# Side-chain swaps in a minibinder against a bacterial lectin

A tyrosine projects from one β-strand of the target, a lectin from Pseudomonadota, offering a ring to lean against and a hydroxyl for hydrogen bonding. Beside it lies a patch of aliphatic side chains, bordered by largely polar loops.

Target sequence: MNRIDILIAVDVLGALAAGTLEGCVYLVDTNKYLGSWQEGQSALNTVCQDGQSLTWSITPVDPGSQIDITAFSGQMVDQNICVPAPDPFMGNTVWNGRVETQGAFASYPYSVTVTMSGKAMTFASYLKVV

Starting minibinder, 73 residues: GRRVVAERVKDEDDPDKILIFLIIIDEDDDGNANVTVIVVAPDGKKKTKRFVVKTKKEDPTEEGKKEIKKLIQ

Backbone model:
């Protein structure tokens, strides 16, 4: 079962100027099932299966900006569906986790907290386990 | 205003590999579009390119797609 990669692209300059991540986050994944990203910044539902490995990587839209993931939270984490941890070699820009649902299928919301120039902001997304 | 195009393309050399790209287009009132192209390979490596397009002459979405083809060669 192949790893699913999730890209988080963030308009860091826009988010810092507005004081919010709203409209500034773009999510895409590598799953054969289409994850969709729409203008208007709808949260992505990443489709995955029990036992599958997930990698989140984060990058700024503007090449000179910096952004790191500092935490995952929400139902996905609280129920131990997937508890991402920083990659030991890539630091806080890449986080890895494994899906553990014991055969359940459901949508599990999660939130990601990021830091940009010392400012913390949070956005929400979803795993859809099939 | 800003438009975002997100797509997945199979690698022609390996049909089981999927490449992700984003085209971010920021158009100003003077007919200039700033185009940012981000390509992510399956190994997580990222390539980013930015350029300007005159929207009276060229379609910024199509120019972004052309640039993606160059980046994935």
């Amino acid at each position: 079962m192949n790893r699913i990669d999730i890209l988080i692209a963030v308009d860091v300059l826009g988010a810092l100027a507005a004081g919010t991540l709203e409209g500034c986050v773009y999510l895409v994944d590598t799953n054969k099932y289409l994850g969709s990203w729409q203008e208007g910044q709808s949260a992505l539902n990443t489709v995955c299966q029990d036992g599958q490995s997930l990698t989140w990587s984060i990058t700024p839209v503007d090449p000179g900006s910096q952004i790191d993931i500092t935490a995952f939270s929400g139902q996905m984490v609280d129920q131990n569906i997937c508890v991402p941890a920083p990659d030991p070699f890539m630091g806080n820009t890449v986080w890895n986790g494994r899906v553990e649902t014991q055969g359940a299928f459901a949508s599990y919301p999660y939130s990601v907290t990021v830091t940009m120039s010392g400012k913390a902001m949070t956005f929400a997304s979803y795993l859809k386990v099939v | 205003g800003r438009r975002v195009v997100a797509e997945r393309v199979k690698d022609e050399d390996d049909p089981d590999k999927i490449l992700i790209f984003l085209i971010i287009i920021d158009e100003d009132d003077d007919g200039n579009a700033n185009v940012t192209v981000i390509v992510v390979a399956p190994d997580g490596k990222k390539k980013t390119k930015r350029f300007v397009v005159k929207t009276k002459k060229e379609d910024p979405t199509e120019e972004g797609k052309k640039e993606i083809k160059k980046l994935i060669q």

Nothing here was measured at the bench; the structures and all effects on binding are a model's predictions.

The starting binder laid four strands across the site. Its Arg2 and Arg8 formed salt bridges with the target's Asp11 and Asp29, while its nonpolar side chains covered the target's Leu7, Tyr26, Val28, Trp37 and Val61. Every swap below was made in the binder, on the best design so far, and was judged against that design.

## Asp43→Val

With Asp43→Val introduced into the binder, predicted binding improved. The aspartate, in a loop, had only grazed the target's Arg3, whereas valine settled against the target's Ser57. The pose shifted, and the binder gave up some packing on the target's Thr30, Thr59 and Pro63. A small nonpolar group is probably easier to bring against this surface than a carboxylate, which must shed its water. Val43 was carried forward.

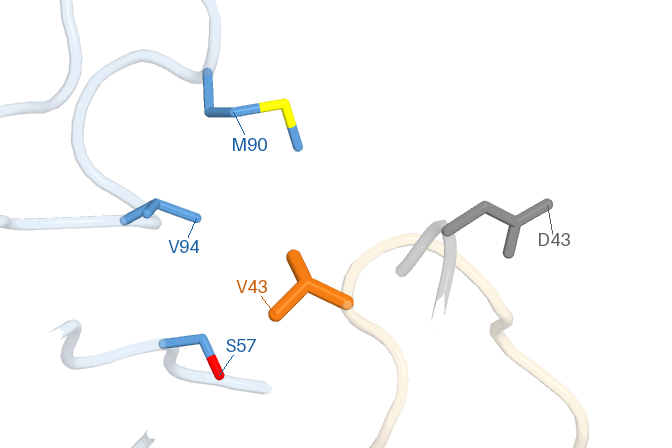
Asp43→Val with the old binder laid onto the new pose, the old side chain in gray, the new one in orange, and target Ser57, Met90 and Val94 in blue. Dashes in these pictures mark polar contacts in a single prediction; the text goes by what most predictions agree on, which may be fewer bonds.

## Arg2→His

The Arg2→His variant showed greatly reduced binding in the model. On the first strand, arginine had made a salt bridge with the target's Asp11 and a hydrogen bond to its Tyr26. Histidine kept the hydrogen bond and leaned on the ring, but it is shorter and mostly neutral, and the salt bridge disappeared. That was probably the main cost, although the pose also moved and binder Ile24 left target Val61. Arg2 stayed.

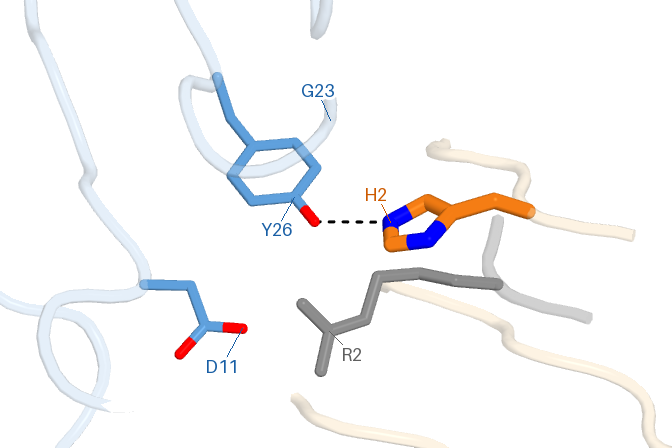
Arg2→His beside target Asp11, Gly23 and Tyr26.

## Val43→Ser

Once Val43→Ser was made, the predicted interaction was undermined. Serine found no lasting partner where valine had rested on the target's Ser57. In the shifted pose, binder Ile20 reached target Asp29 and Thr30, and binder Lys46 bonded to the backbone of target Ile58, but these gains evidently did not compensate. Both polar residues had now fared worse than valine, suggesting that nonpolar packing suited this loop. Val43 was retained.

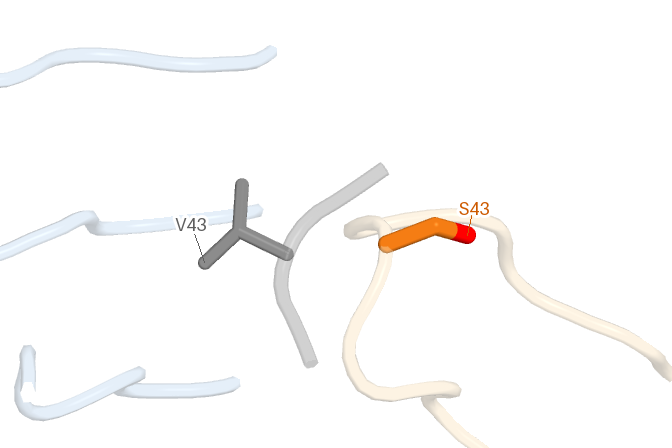
Val43→Ser with the old binder laid onto the new pose and no target residue near enough to draw.

## Leu22→Gln

The Leu22→Gln variant was predicted to lose a great deal of affinity. Leucine, on the second strand, had only brushed the target's Ala9, Tyr26 and Val28, yet with glutamine the binder could not be placed reliably at all. There were thus no new contacts to interpret. My inference is that an amide is costly to bury over such a greasy patch, however lightly the original side chain touched it. Leu22 stayed.

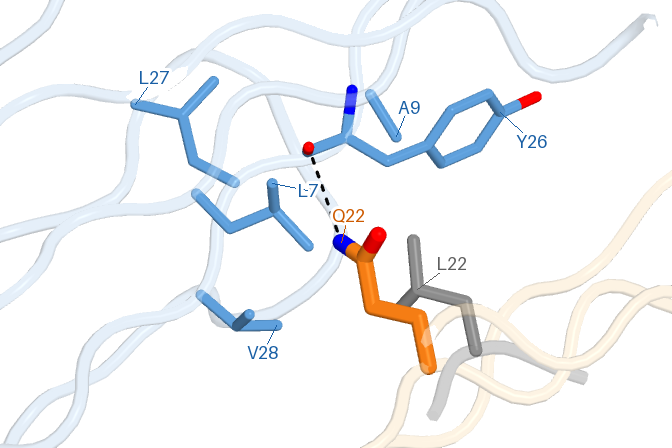
Leu22→Gln with target Leu7, Ala9, Tyr26, Leu27 and Val28.

## Ile20→Ala

The sequence containing Ile20→Ala bound more tightly in the model. Isoleucine, also on the second strand, had rested on the target's Val28 alone, while the smaller alanine met Val28, Asp29 and Thr30. As the pose shifted, binder Ala6 reached target Val28 and Glu39, and binder Asp16 made a backbone hydrogen bond to target Asn2, though binder Arg50 lost its salt bridge with target Asp62. Removing bulk apparently let the sheet sit closer. Ala20 was carried forward.

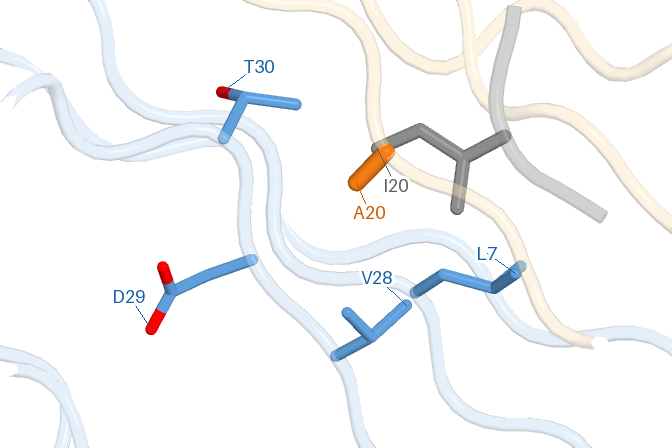
Ile20→Ala with target Leu7, Val28, Asp29 and Thr30.

## Lys46→Ile

What Lys46→Ile produced was tighter predicted binding. Lysine on the fourth strand had lain across the target's Leu7 and Thr59. Isoleucine kept both and added the target's Ser57, and binder Ile24 gained contact with target Tyr26. The lysine seems to have served mainly as a hydrocarbon chain, a job that isoleucine does without a charge and with a natural preference for strands. Ile46 joined the best design so far.

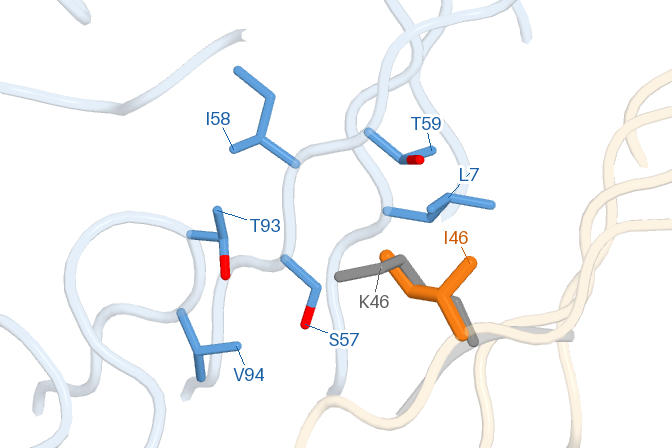
Lys46→Ile with target Leu7, Ser57, Ile58, Thr59, Thr93 and Val94.

## Gly44→Leu

When Gly44→Leu was introduced, predicted binding weakened sharply. Glycine, at the start of the fourth strand, had made a backbone hydrogen bond to the target's Ser57. Leucine lost it and lay against the target's Thr55 and Val94 instead. In this setting, making room for a side chain apparently cost more than the new packing returned. The swap was not kept.

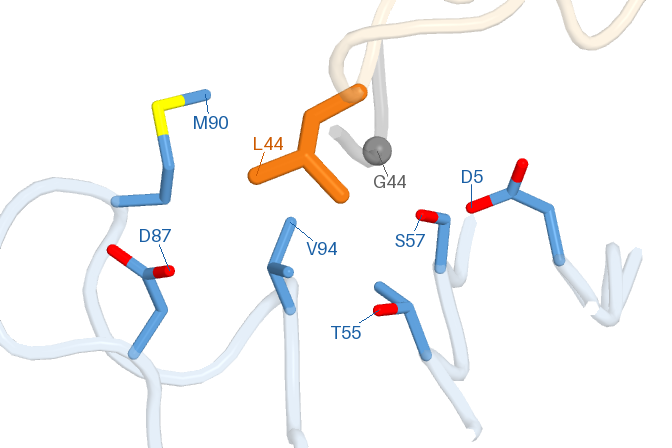
Gly44→Leu with target Asp5, Thr55, Ser57, Asp87, Met90 and Val94.

## Ala20→Val

The Ala20→Val variant lost predicted affinity. Valine touched the same target residues as alanine, Val28, Asp29 and Thr30, so the differences lay among its neighbours. The binder's Ala6, Arg8 and Leu22 lost their packing on the target's Val28, Thr30 and Tyr26, respectively. As with isoleucine, a branched side chain here probably propped the sheet away from the target. Ala20 stayed.

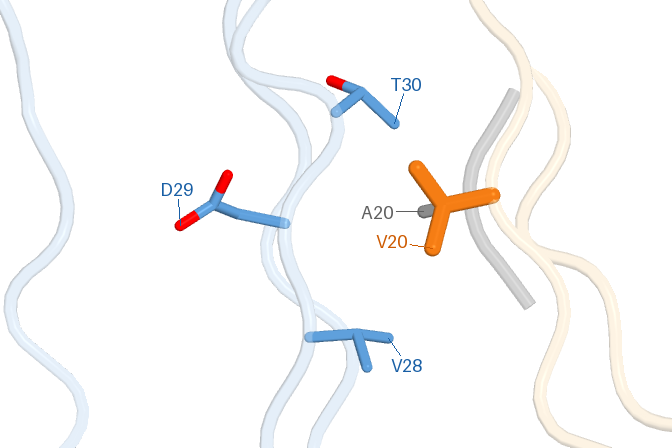
Ala20→Val against target Val28, Asp29 and Thr30.

## Gly44→Glu

The Gly44→Glu variant showed reduced binding in the model. The backbone hydrogen bond to the target's Ser57 was lost again, and glutamate made no persistent contact in exchange. Two very different side chains had each removed the same bond, which pointed to it as the likely value of glycine in this design. Glutamate was not adopted.

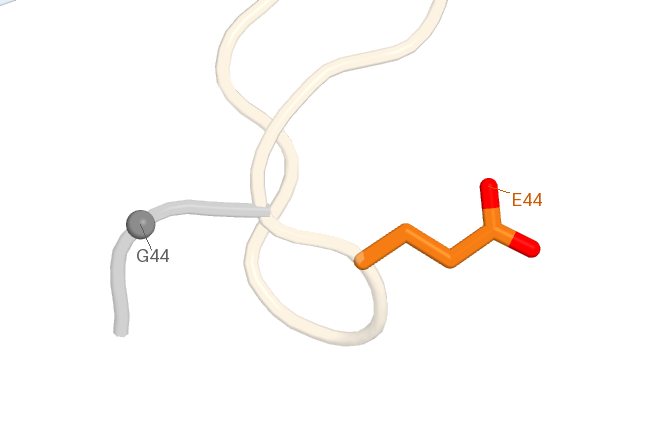
Gly44→Glu with the old binder superposed on the new pose and no target residue close enough to show.

## Val40→Leu

Once Val40→Leu was made, the predicted interaction remained much as in the best design so far. Either side chain reached from the third strand to the target's Asp5 and Leu7, and the only loss was between binder Ala20 and target Thr30. There seemed to be room for the extra carbon but no reward for it, so the design kept valine.

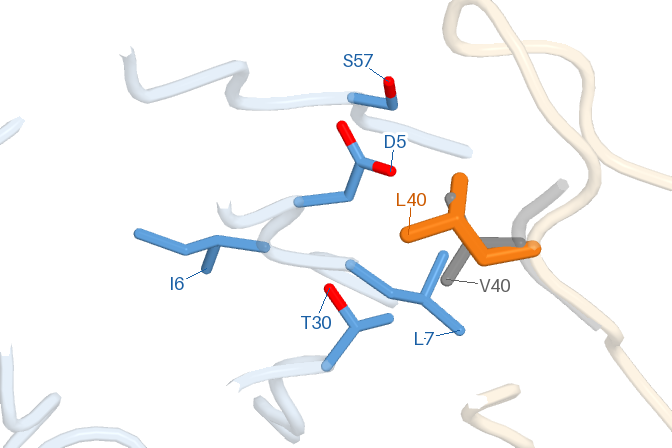
Val40→Leu with target Asp5, Ile6, Leu7, Thr30 and Ser57.

## Ala6→Lys

The sequence containing Ala6→Lys was predicted to bind more loosely. Alanine on the first strand had fitted against the target's Val28 and Glu39. Lysine kept only Val28 and formed no ion pair with the glutamate. The binder's Arg8 and Asp16 also lost their respective salt bridges with the target's Glu39 and Lys32, and binder Ile24 left target Tyr26. A long cation probably crowded charges that were already paired. Ala6 stayed.

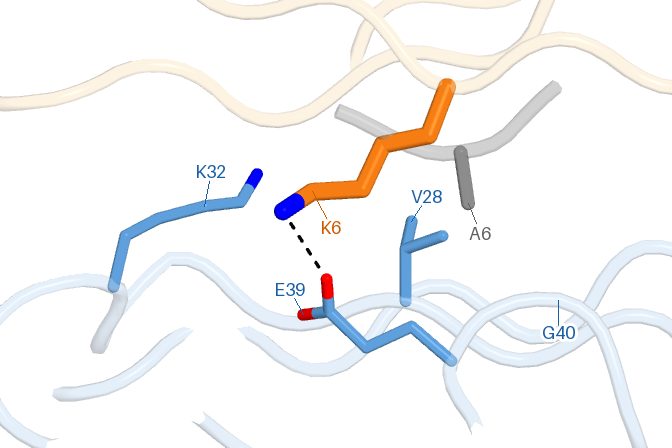
Ala6→Lys with target Val28, Lys32, Glu39 and Gly40.

## Arg8→Lys

What Arg8→Lys produced was essentially unaltered binding in the model. Lysine at this first-strand position preserved the salt bridges with the target's Asp29 and Glu39 and the hydrogen bond to its Asn31 backbone. It lost arginine's bond to the target's Asp29 backbone and contact with Thr30, but lay against Asp29. The positive charge appeared to matter more than the group carrying it. Arg8 was retained.

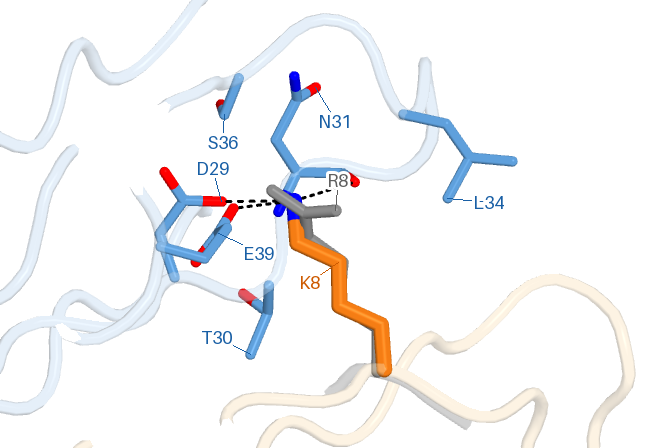
Arg8→Lys with target Asp29, Thr30, Asn31, Leu34, Ser36 and Glu39.

## Glu7→Arg, Asp16→Thr and Thr36→Arg

With Glu7→Arg, Asp16→Thr and Thr36→Arg introduced together, predicted binding weakened greatly. Position 7, on the first strand, only skimmed the target's Val28 before and after. In a loop, Thr16 lost both the aspartate's salt bridge with target Lys32 and its backbone hydrogen bond to target Asn2. On the third strand, Arg36 rested on target Val61, which threonine had hardly reached, and paired with target Asp62.

Elsewhere, binder Arg50 lost its bond to the backbone of target Val61, and binder Ile24 left target Tyr26. Losing Asp16 is a plausible cause, but no swap was tested alone, so none can be singled out. All three were dropped.

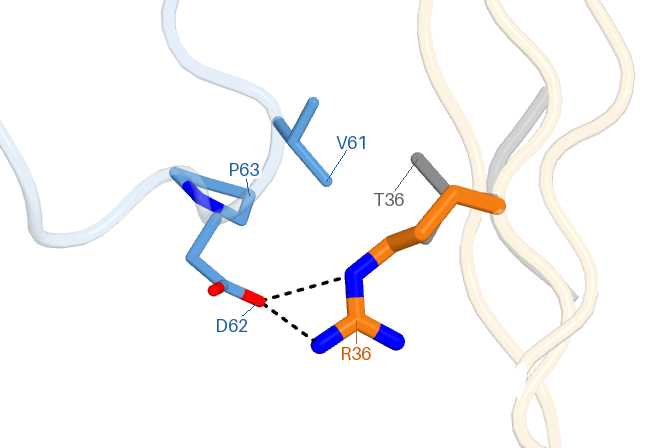
Thr36→Arg with target Val61, Asp62 and Pro63.

## Leu19→Tyr, Phe21→Ala and Val40→Leu

The variant combining Leu19→Tyr, Phe21→Ala and Val40→Leu showed improved predicted binding. On the second strand, position 19 remained only marginally in touch with the target's Thr30, and Ala21 grazed the target's Leu7 and Val28 where phenylalanine had grazed Val28. Leu40 covered the target's Asp5 and Leu7, as valine had. These contacts do not explain the gain. Since Val40→Leu alone had been neutral, the benefit presumably involved one or both of the other swaps. All three were carried forward.

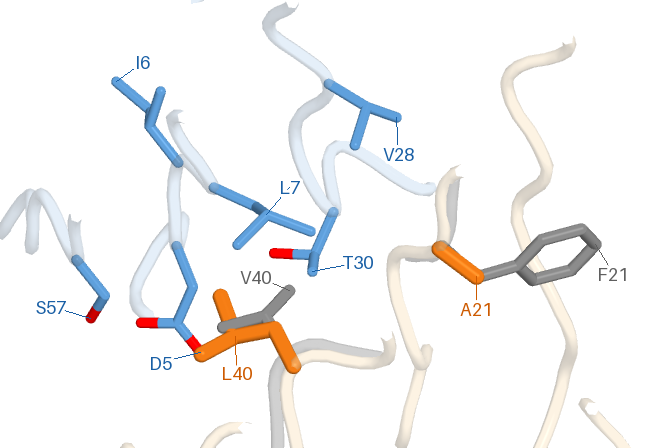
Val40→Leu and Phe21→Ala with target Asp5, Ile6, Leu7, Val28, Thr30 and Ser57.

## Ile38→Gln

Once Ile38→Gln was made, the modelled interaction was preserved at about the same strength. Isoleucine on the third strand had covered the target's Leu7 and Thr59. Glutamine exchanged that packing for a hydrogen bond to the backbone of target Pro60, while binder Ile24 lost target Tyr26. The amide may have been tolerated because it found a partner. Ile38 stayed.

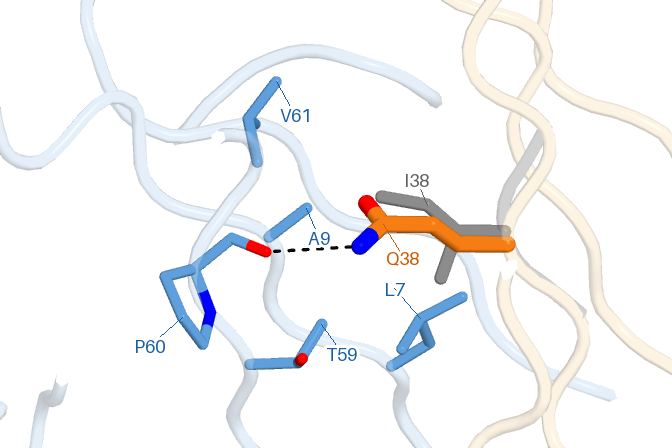
Ile38→Gln with target Leu7, Ala9, Thr59, Pro60 and Val61.

## Ala20→Thr

The Ala20→Thr variant suffered a large loss of predicted affinity. Threonine kept alanine's contacts with the target's Val28 and Asp29 and even added a hydrogen bond to the Asp29 backbone, while binder Ile18 came off target Thr30. Those changes hardly account for the size of the drop. Threonine is branched like valine and isoleucine, however, and may have added the cost of burying a hydroxyl to the same crowding. Ala20 was retained.

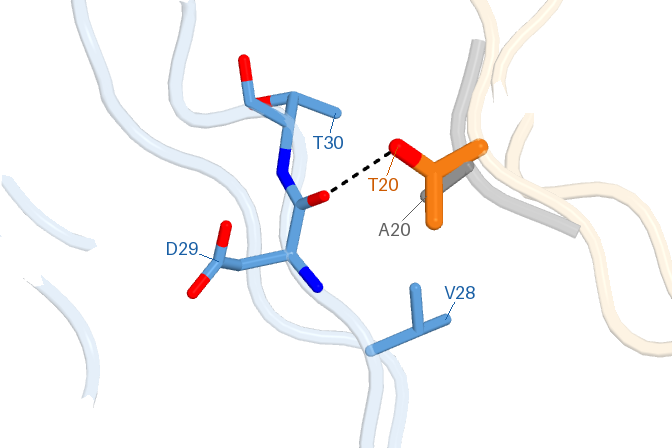
Ala20→Thr against target Val28, Asp29 and Thr30.

## Ala21→Phe

The sequence containing Ala21→Phe bound more loosely in the model. Restoring phenylalanine removed a faint contact with the target's Leu7 and left the one with Val28, while binder Leu40 gained target Ile6. Because Tyr19 and Leu40 remained, this reversal indicated that alanine had contributed to the earlier gain from the three swaps. The contacts give no clear reason, though the ring might alter how the binder's own sheet sits. Ala21 stayed.

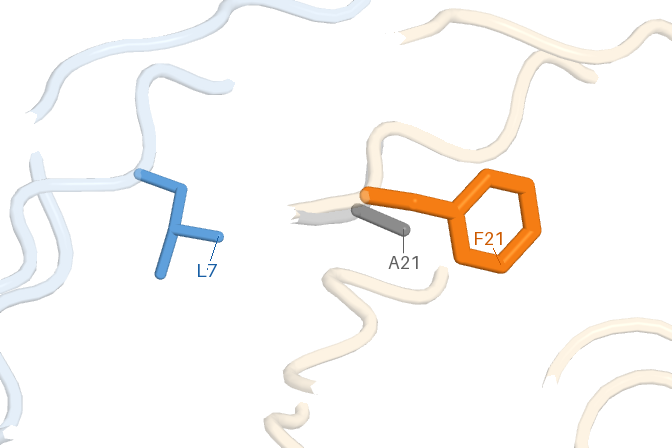
Ala21→Phe near target Leu7.

## Gly44→Leu with Tyr19, Ala21 and Leu40 in place

What Gly44→Leu produced in this background was tighter predicted binding. By now glycine no longer made its hydrogen bond and only brushed the target's Ser57 and Met90. Leucine nestled against the target's Asp5, Thr55 and Met90. Binder Asp16 gained packing and a hydrogen bond with target Asn2, and binder Ile38 reached target Val61. The binder's Ala20, Leu40 and Ile46 lost the target's Asp29, Asp5 and Ser57, respectively.

The same swap had been very costly earlier. The likeliest difference is that there was now no backbone bond to sacrifice, so the added packing could pay off. Leu44 was kept.

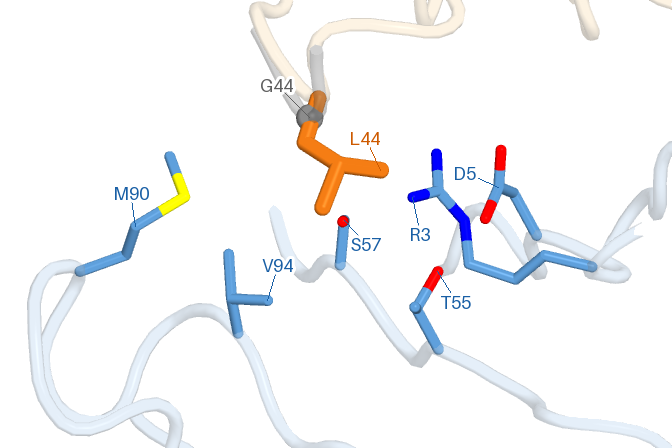
Gly44→Leu with target Arg3, Asp5, Thr55, Ser57, Met90 and Val94.

## The final design and what the target wants

The best design overall carried Leu19→Tyr, Ile20→Ala, Phe21→Ala, Val40→Leu, Asp43→Val, Gly44→Leu and Lys46→Ile. It was predicted to bind far better than the start, with a confidently modelled interface.

Final sequence: GRRVVAERVKDEDDPDKIYAALIIIDEDDDGNANVTVIVLAPVLKIKTKRFVVKTKKEDPTEEGKKEIKKLIQ

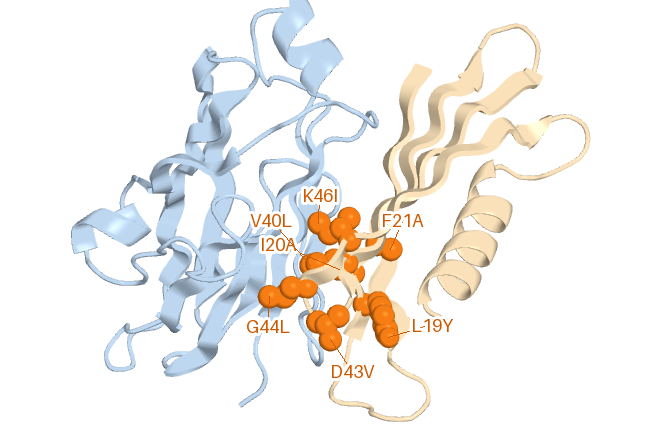
The whole final complex, with the target in pale blue, the binder in pale orange and the side chains that differ from the start as orange spheres.

The predictions favored a close-fitting nonpolar sheet over the target's Leu7, Tyr26, Val28, Thr59 and Val61, supplied largely by the binder's Val4, Leu22, Ile24, Ile38, Leu40 and Ile46. Glutamine was tolerated at binder position 38 but was strongly disfavored at 22. Near the target's Val28, small was better: alanine beat every larger residue tried at binder positions 6, 20 and 21.

Around that core, the predictions favored paired charges. Binder position 2 preferred arginine, reaching the target's Asp11 and Tyr26, and position 8 accepted arginine or lysine against the target's Asp29 and Glu39. The binder's Asp16 and Arg50 paired with the target's Lys32 and Asp62, though neither was tested alone. Valine beat polar residues at binder position 43, despite making no firm contact in the final complex, and leucine at 44 helped only when glycine's bond to target Ser57 was already gone.

The changes to avoid, by these predictions, were bulk opposite the target's Val28, a polar group over the middle of the greasy patch, and loss of the salt bridge to the target's Asp11.